Mutations in a minibinder against Periphilin-1

The surface that the binder covered on Periphilin-1, from Cypriniformes, was a long face built from helices, rich in leucine, isoleucine and valine and dotted with charged side chains. The 71-residue minibinder laid two helices and their connecting loop along it. Every structure here was modelled, and each gain, loss or tie is a computed estimate rather than a measurement.

Target sequence, possibly a single domain of the protein: MSPTDVRLFQLYKQDCETLGMVVKMLVSKDPTLEQKLLTALKKNLVDIRGKCLENLSQFISEVNALLKPDKPNHNP

Starting binder: MKEIIEKKANKLLEQIKKIYEKQIEQIEKIVKEKDFDEDTKEAVKDFKKKFKGSFKEKKKLLEEIVEELFS

Structure prediction before any mutation:
Amino acid sequence: MSPTDVRLFQLYKQDCETLGMVVKMLVSKDPTLEQKLLTALKKNLVDIRGKCLENLSQFISEVNALLKPDKPNHNP
Amino acid sequence: MKEIIEKKANKLLEQIKKIYEKQIEQIEKIVKEKDFDEDTKEAVKDFKKKFKGSFKEKKKLLEEIVEELFS
């Protein structure tokens, strides 16, 4: 994964952490929100990992292989 | 070819954006309905502002990634 890829995915991680802090603050002020907000947050984090880290990274790797068709096997 | 690649990558970013926006909308409805204090309302507003700014930054980073692939 390139340094630019790492920076992009780090921004997503930061957004998840900040959203988590907002959710935690809301739940602390109104505990009846816990199940609704925390369940939605957990699901969102799983979906983001799958769509952000895996799909986007896979897509970038495939494009790199198409643009620079040198060594197509699994070795570098 | 570069435009097609950027278009597909932006589609993936939009999928992630929708996930965040759904939860932001849920939070905004709750904050409005439950009449939370001003510090709470400000924190939600600040997160939404930060999220919009960081999405613009993500798009710029994606463009940089594509530029590196074509360089």

At the start, the binder's first helix ran from target Phe59 past Ile48 to Leu37, its loop lay over target Leu26, Lys29 and Leu33, and its second helix returned along target Val22, Asp15 and Leu8. Each variant was made from the running best, initially this starting binder, and compared with it.

1. Binder Lys22 to Gln made no real difference in silico, and the starting design remained the running best. Neither side chain made a lasting contact with the target from this spot on the first helix, so the charge apparently mattered little.

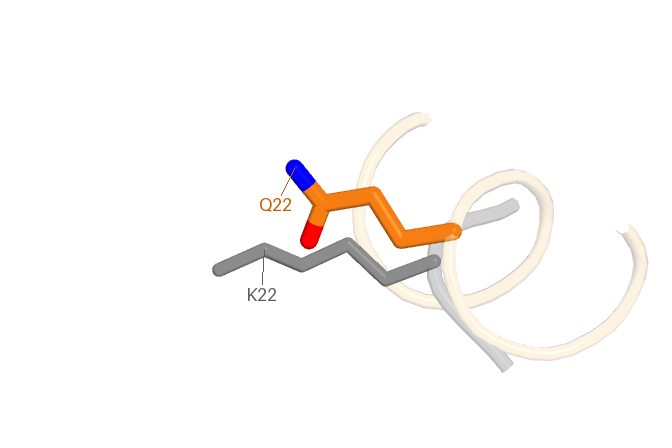
Binder Lys22 to Gln, with the old side chain gray and the new one orange; target residues, blue in the close-ups, are too distant to appear here. Dashes in these pictures mark polar contacts in a single prediction; some don't hold up in repeat predictions, and the text doesn't count them.

2. Binder Ile19 to Glu underperformed in silico and was dropped. On the first helix, the isoleucine had rested against target Asn44, Asp47, Ile48 and Lys51, whereas the glutamate touched only Ile48 and Cys52. Losing that packing while bringing a negative charge near target Asp47 was the likely cost.

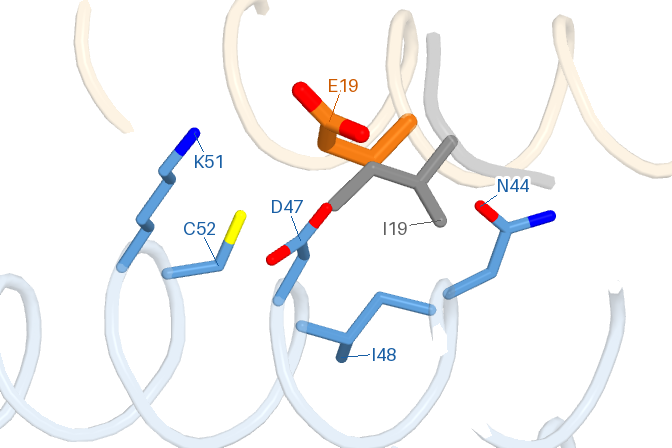
Binder Ile19 to Glu, with target Asn44, Asp47, Ile48, Lys51 and Cys52.

3. With binder Glu64 to Asp, the variant came out level with the running best and was not kept. The glutamate, on the second helix, had only grazed target Thr4, so shortening it gave up little.

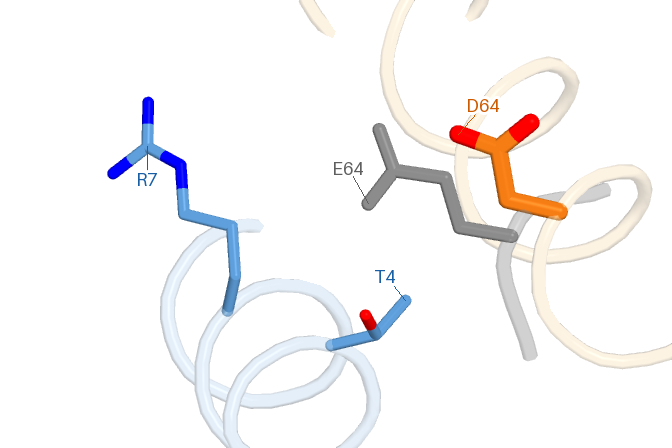
Binder Glu64 to Asp, near target Thr4 and Arg7.

4. Binder Phe47 to Leu outperformed the starting design in silico and became the running best. Both side chains reached from the second helix to target Thr18, Leu19 and Val22, so the contacts alone did not explain the gain. A smaller aliphatic group may have fitted this patch more comfortably than a rigid ring.

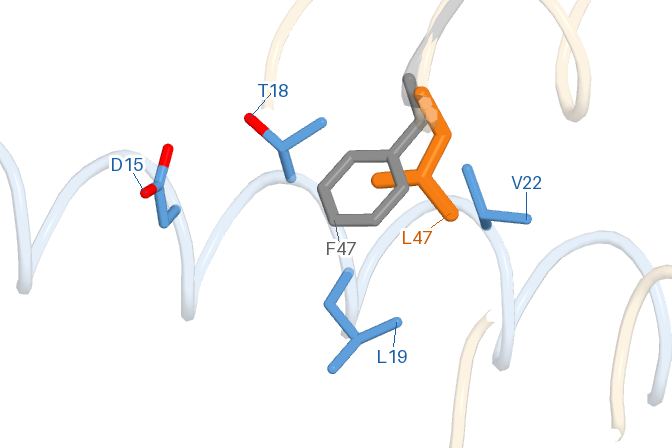
Binder Phe47 to Leu, with target Asp15, Thr18, Leu19 and Val22.

5. Changing binder Tyr20 to Trp gave a variant that underperformed in silico and was set aside. The tyrosine, on the first helix, had lain against target Asp15, Leu19 and Ile48 and hydrogen-bonded to the backbone of target Tyr12 and Cys16. Tryptophan touched all five without those bonds, and its double ring was probably too bulky for the site.

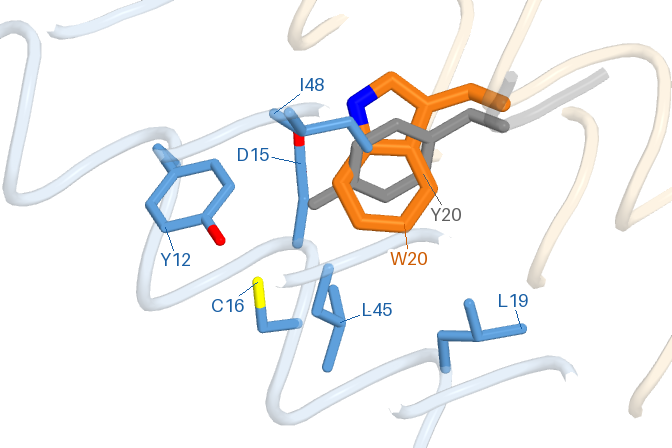
Binder Tyr20 to Trp, among target Tyr12, Asp15, Cys16, Leu19, Leu45 and Ile48.

6. Binder Tyr20 to Ala roughly tied with the running best, which kept its tyrosine. Alanine had no stable contact with the target, but binder Phe51 now met target Asp15 and Leu19, and binder Gln23 hydrogen-bonded to the backbone of target Leu37. These neighbours may have made up for the missing ring, and the tie suggested that the tyrosine's hydrogen bonds were dispensable.

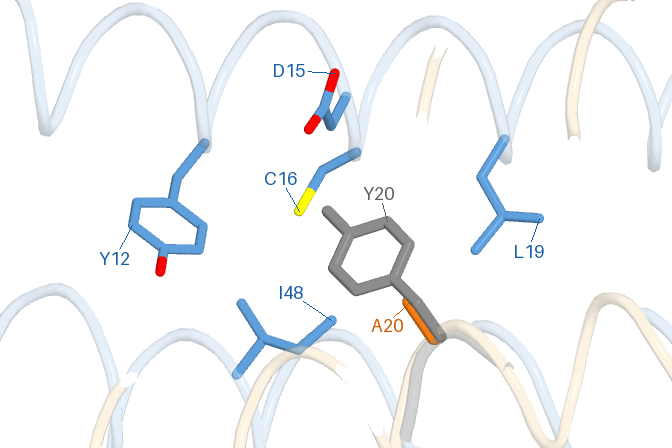
Binder Tyr20 to Ala, with target Tyr12, Asp15, Cys16, Leu19 and Ile48.

7. Binder Met1 to Glu was neutral in silico and was not carried forward. At the tip of the chain, the methionine had only brushed target Leu67, and the glutamate found no regular partner.

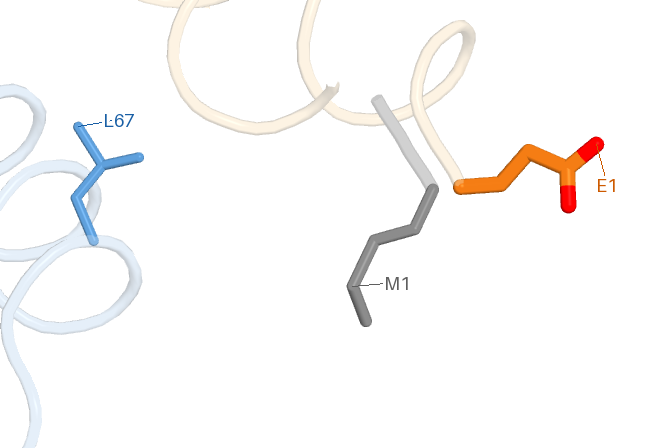
Binder Met1 to Glu, beside target Leu67.

8. The variant with binder Tyr20 to Phe outperformed the running best in silico and replaced it, adding Phe20 to Leu47. The ring lay against target Tyr12, Asp15, Cys16, Leu19 and Ile48, without the two hydrogen bonds to the backbone. Burying a hydroxyl means stripping away its water, and those bonds may not have repaid that cost. A new salt bridge from binder Lys50 to target Asp15 could also have helped.

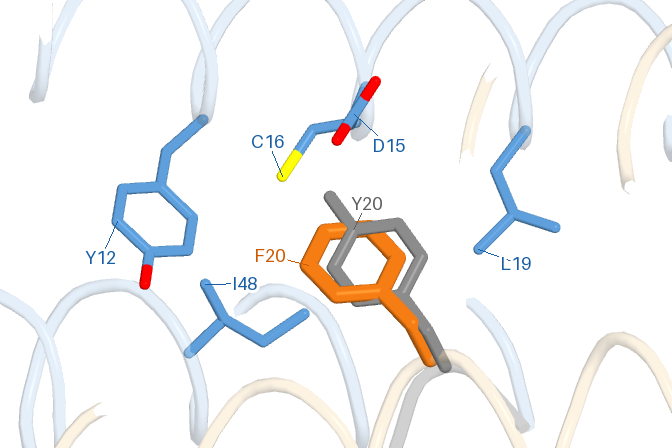
Binder Tyr20 to Phe, among target Tyr12, Asp15, Cys16, Leu19 and Ile48.

9. Binder Phe20 to Asn underperformed by a wide margin in silico, and phenylalanine stayed. The ring's packing gave way to glancing contacts with target Leu19, Asn44 and Ile48, and binder Lys50 lost its salt bridge. Since alanine had been tolerated in place of tyrosine, small size was unlikely to be the whole explanation; a polar amide in a largely nonpolar site probably added a penalty.

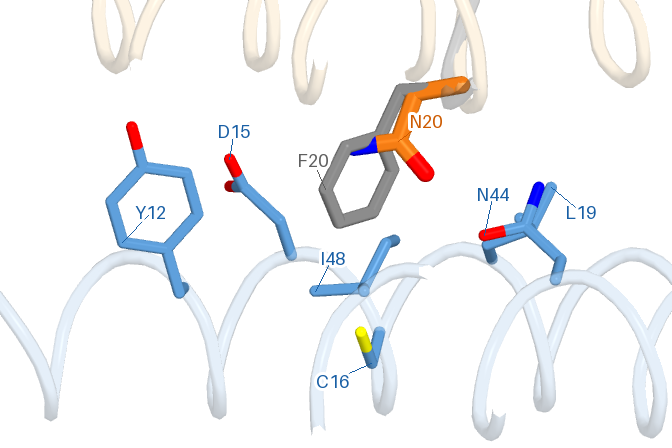
Binder Phe20 to Asn, with target Tyr12, Asp15, Cys16, Leu19, Asn44 and Ile48.

10. Binder Ile27 to Leu left the prediction about where it was and was not adopted. Late in the first helix, the side chain exchanged target Leu26 for Val23 and Leu37, while binder Thr40 picked up target Leu26. One hydrophobic arrangement seemed as good as the other.

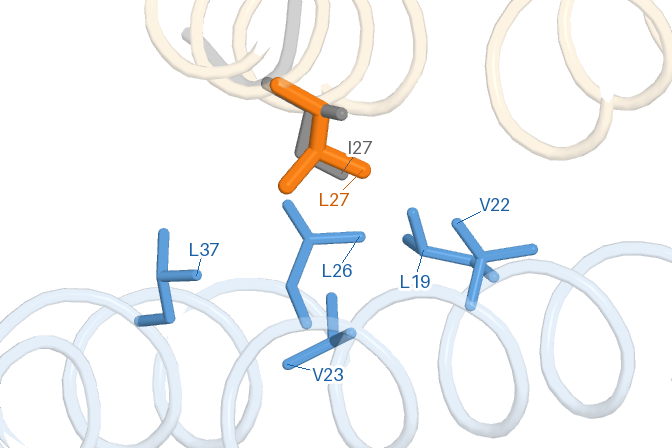
Binder Ile27 to Leu, with target Leu19, Val22, Val23, Leu26 and Leu37.

11. Binder Ser54 to Glu heavily underperformed in silico and was discarded. The serine, on the second helix, had hydrogen-bonded to target Asp15, and glutamate put a negative charge beside that same carboxylate. Repulsion in place of a hydrogen bond was the probable cause. The first helix lost contacts too, including that of binder Phe20 with target Tyr12.

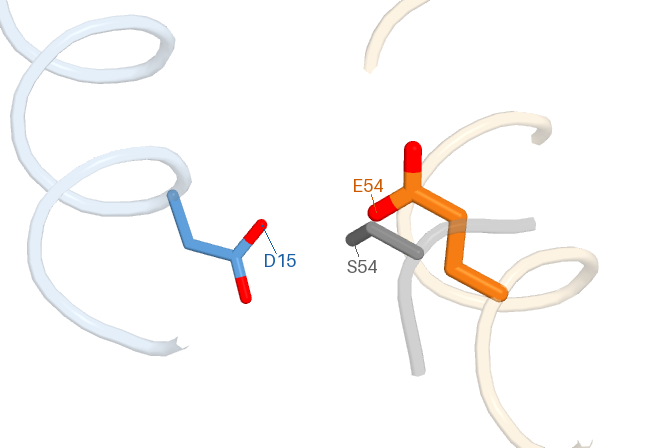
Binder Ser54 to Glu beside target Asp15, with the old binder superimposed on the new pose.

12. Together, binder Ile5 to Val, Ile19 to Lys and Leu69 to Met outperformed the running best in silico, and all three were carried forward. Lys19 kept the isoleucine's contacts with target Asp47 and Ile48, reached Cys52, formed a salt bridge with Asp47 and hydrogen-bonded through its own backbone to Asn44. Near the binder's ends, Val5 added target Val63 to Phe59, and Met69 kept target Val63 while trading Leu67 for Ile60. The charge pairing was a plausible contributor, given the result with glutamate, but no mutation was tested alone.

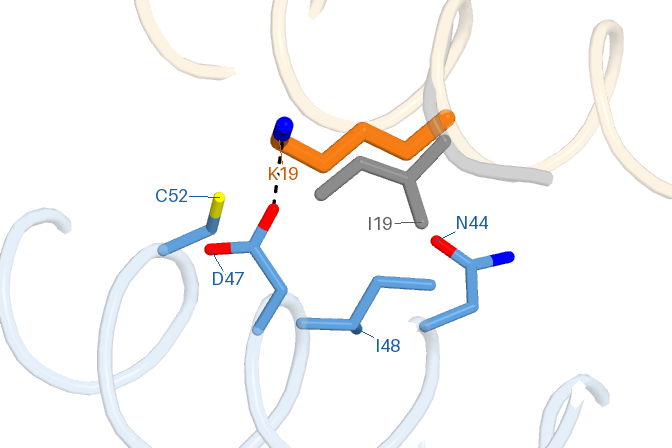
Binder Ile19 to Lys, with target Asn44, Asp47, Ile48 and Cys52.

13. A variant combining binder Leu13 to Lys, Lys19 to Thr and Phe51 to Trp underperformed badly in silico and went no further. Thr19 retained only target Ile48, giving up the salt bridge to Asp47. Binder Lys13 lost the leucine's faint contacts with target Tyr12 and Leu56, and binder Trp51 leaned on target Asp15, which the phenylalanine had only skimmed. The lost bridge may have mattered, but the three effects could not be separated.

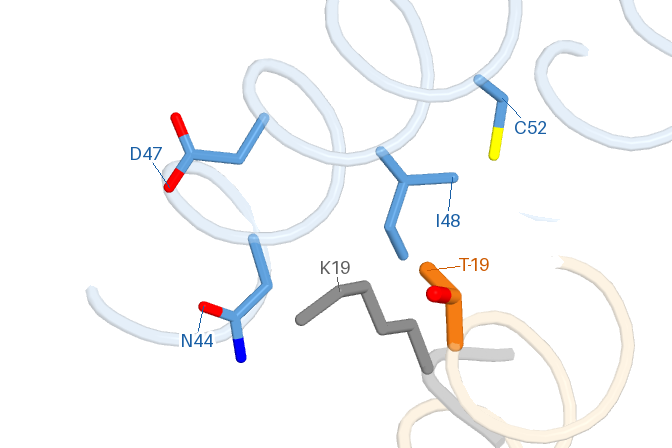
Binder Lys19 to Thr, with target Asn44, Asp47, Ile48 and Cys52.

14. Binder Leu47 to Met performed on a par with the running best, so leucine remained. Methionine covered the same target Thr18, Leu19 and Val22, consistent with a patch that suited medium-sized aliphatic side chains, branched or not.

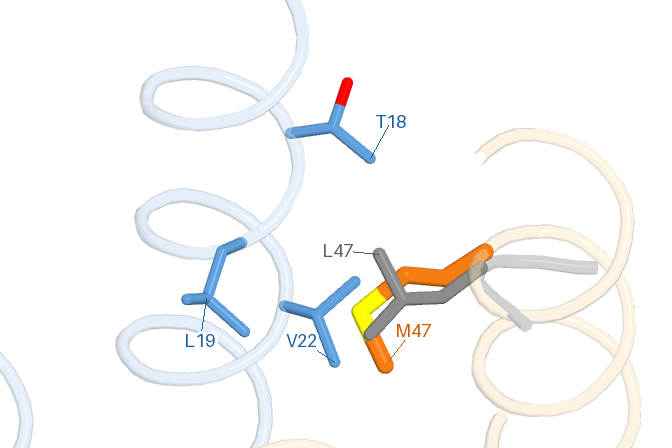
Binder Leu47 to Met, against target Thr18, Leu19 and Val22.

15. Binder Ala9 to Gly, Lys58 to Ala and Ile65 to Lys underperformed as a set in silico, and none was kept. Lys58 had stretched across target Leu8, Leu11 and Tyr12 and paired with Asp15; alanine reached only Tyr12. Binder Lys65 gave up packing against target Thr4 and Leu8 but gained a salt bridge to Asp5 and a hydrogen bond to Asn64. Binder position 9 still only grazed target Phe59, though glycine tends to destabilize helices. Any of the three could have contributed to the decline.

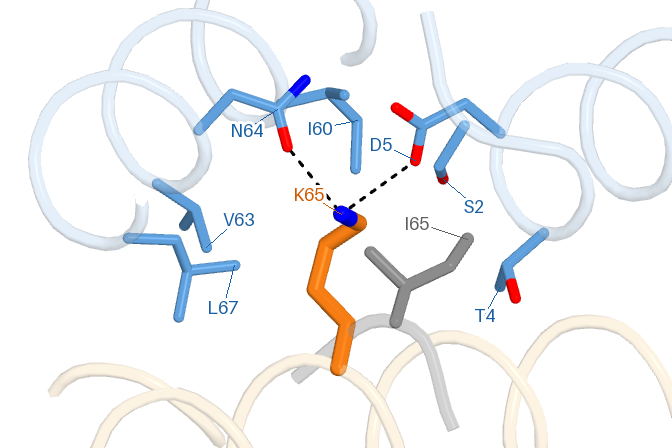
Binder Ile65 to Lys, with target residues including Thr4, Asp5, Ile60, Val63 and Asn64.

16. With binder Phe20 to Asn, Ser54 to Arg and Ile65 to Lys, the variant greatly underperformed in silico, and the running best stood. Asn20 exchanged the ring's packing for a hydrogen bond to target Asn44. Binder Arg54 replaced the serine's hydrogen bond to target Asp15 with a salt bridge and bonded to Gln14 and Thr18, while binder Lys65 again paired with target Asp5. Asn20 had been very costly alone and might have accounted for the drop, leaving the worth of the other two unknown.

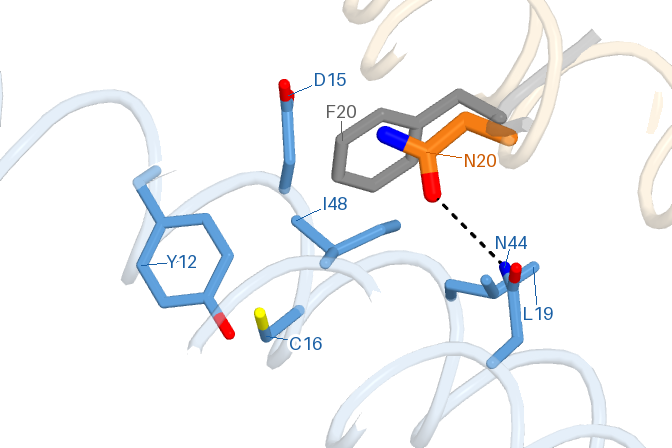
Binder Phe20 to Asn, among target Tyr12, Asp15, Cys16, Leu19, Asn44 and Ile48.

17. Binder Thr40 to Ala had no appreciable effect in silico and was not retained. Early in the second helix, the threonine had touched target Met25, and the alanine touched target Lys29 instead. The hydroxyl appeared to add little there.

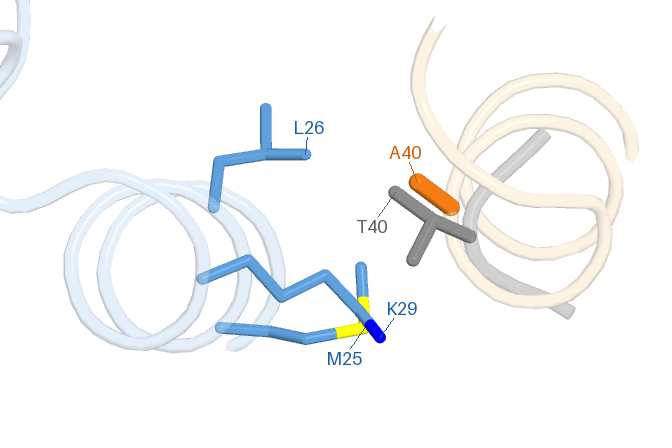
Binder Thr40 to Ala, with target Met25, Leu26 and Lys29.

18. Binder Phe36 to Leu sharply underperformed in silico and was rejected. From the loop, the phenylalanine had covered target Leu26, Lys29, Asp30 and Leu33, whereas leucine scarcely reached the first three. Binder Ile30 also lost target Leu33, and binder Val31 lost target Leu26. The substitution that had helped at binder position 47 probably left too little bulk here to hold this hydrophobic cluster together.

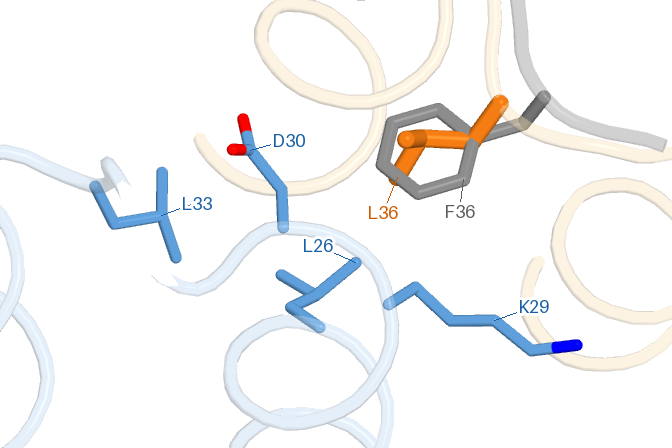
Binder Phe36 to Leu, with target Leu26, Lys29, Asp30 and Leu33.

The best design overall was variant 12, carrying Ile5 to Val, Ile19 to Lys, Tyr20 to Phe, Phe47 to Leu and Leu69 to Met. It far outperformed the starting binder in silico, and its interface was predicted with confidence.

Final binder: MKEIVEKKANKLLEQIKKKFEKQIEQIEKIVKEKDFDEDTKEAVKDLKKKFKGSFKEKKKLLEEIVEEMFS

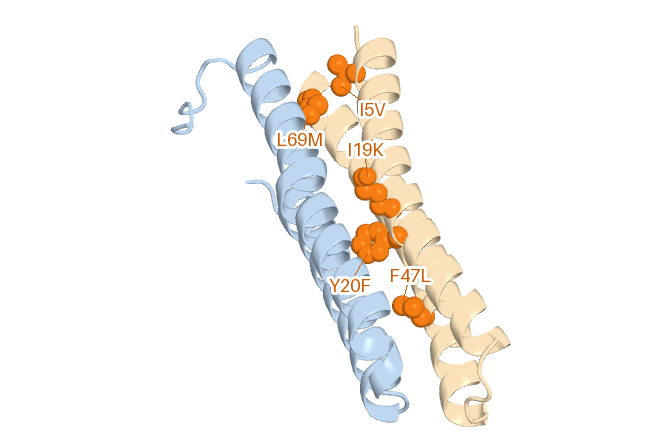
The whole final complex, with the target pale blue, the binder pale orange and the side chains that differ from the start as orange spheres.

Against this target, the predictions favored hydrophobic side chains sized to each site. At binder position 20, between target Tyr12, Leu19 and Ile48, phenylalanine did best, tyrosine and alanine came next, and tryptophan and asparagine fared poorly. Binder position 36 strongly preferred phenylalanine to leucine over target Leu26 and Leu33. At binder position 47, facing target Thr18, Leu19 and Val22, leucine beat phenylalanine, and methionine served about as well as leucine.

Around that core, the predictions favored complementing the target's acidic residues: serine at binder position 54 as a hydrogen-bond partner for target Asp15 and, on evidence from combined mutations only, lysines at binder positions 19 and 58 for target Asp47 and Asp15. Binder Val5 and Met69 supplied nonpolar cover around target Val63, though their separate value was untested. Binder positions 1, 22, 27, 40 and 64 tolerated the one change tried at each. The choices to avoid were glutamate at binder position 19 or 54, a small polar or oversized side chain at 20, and trimming the ring at 36 to leucine.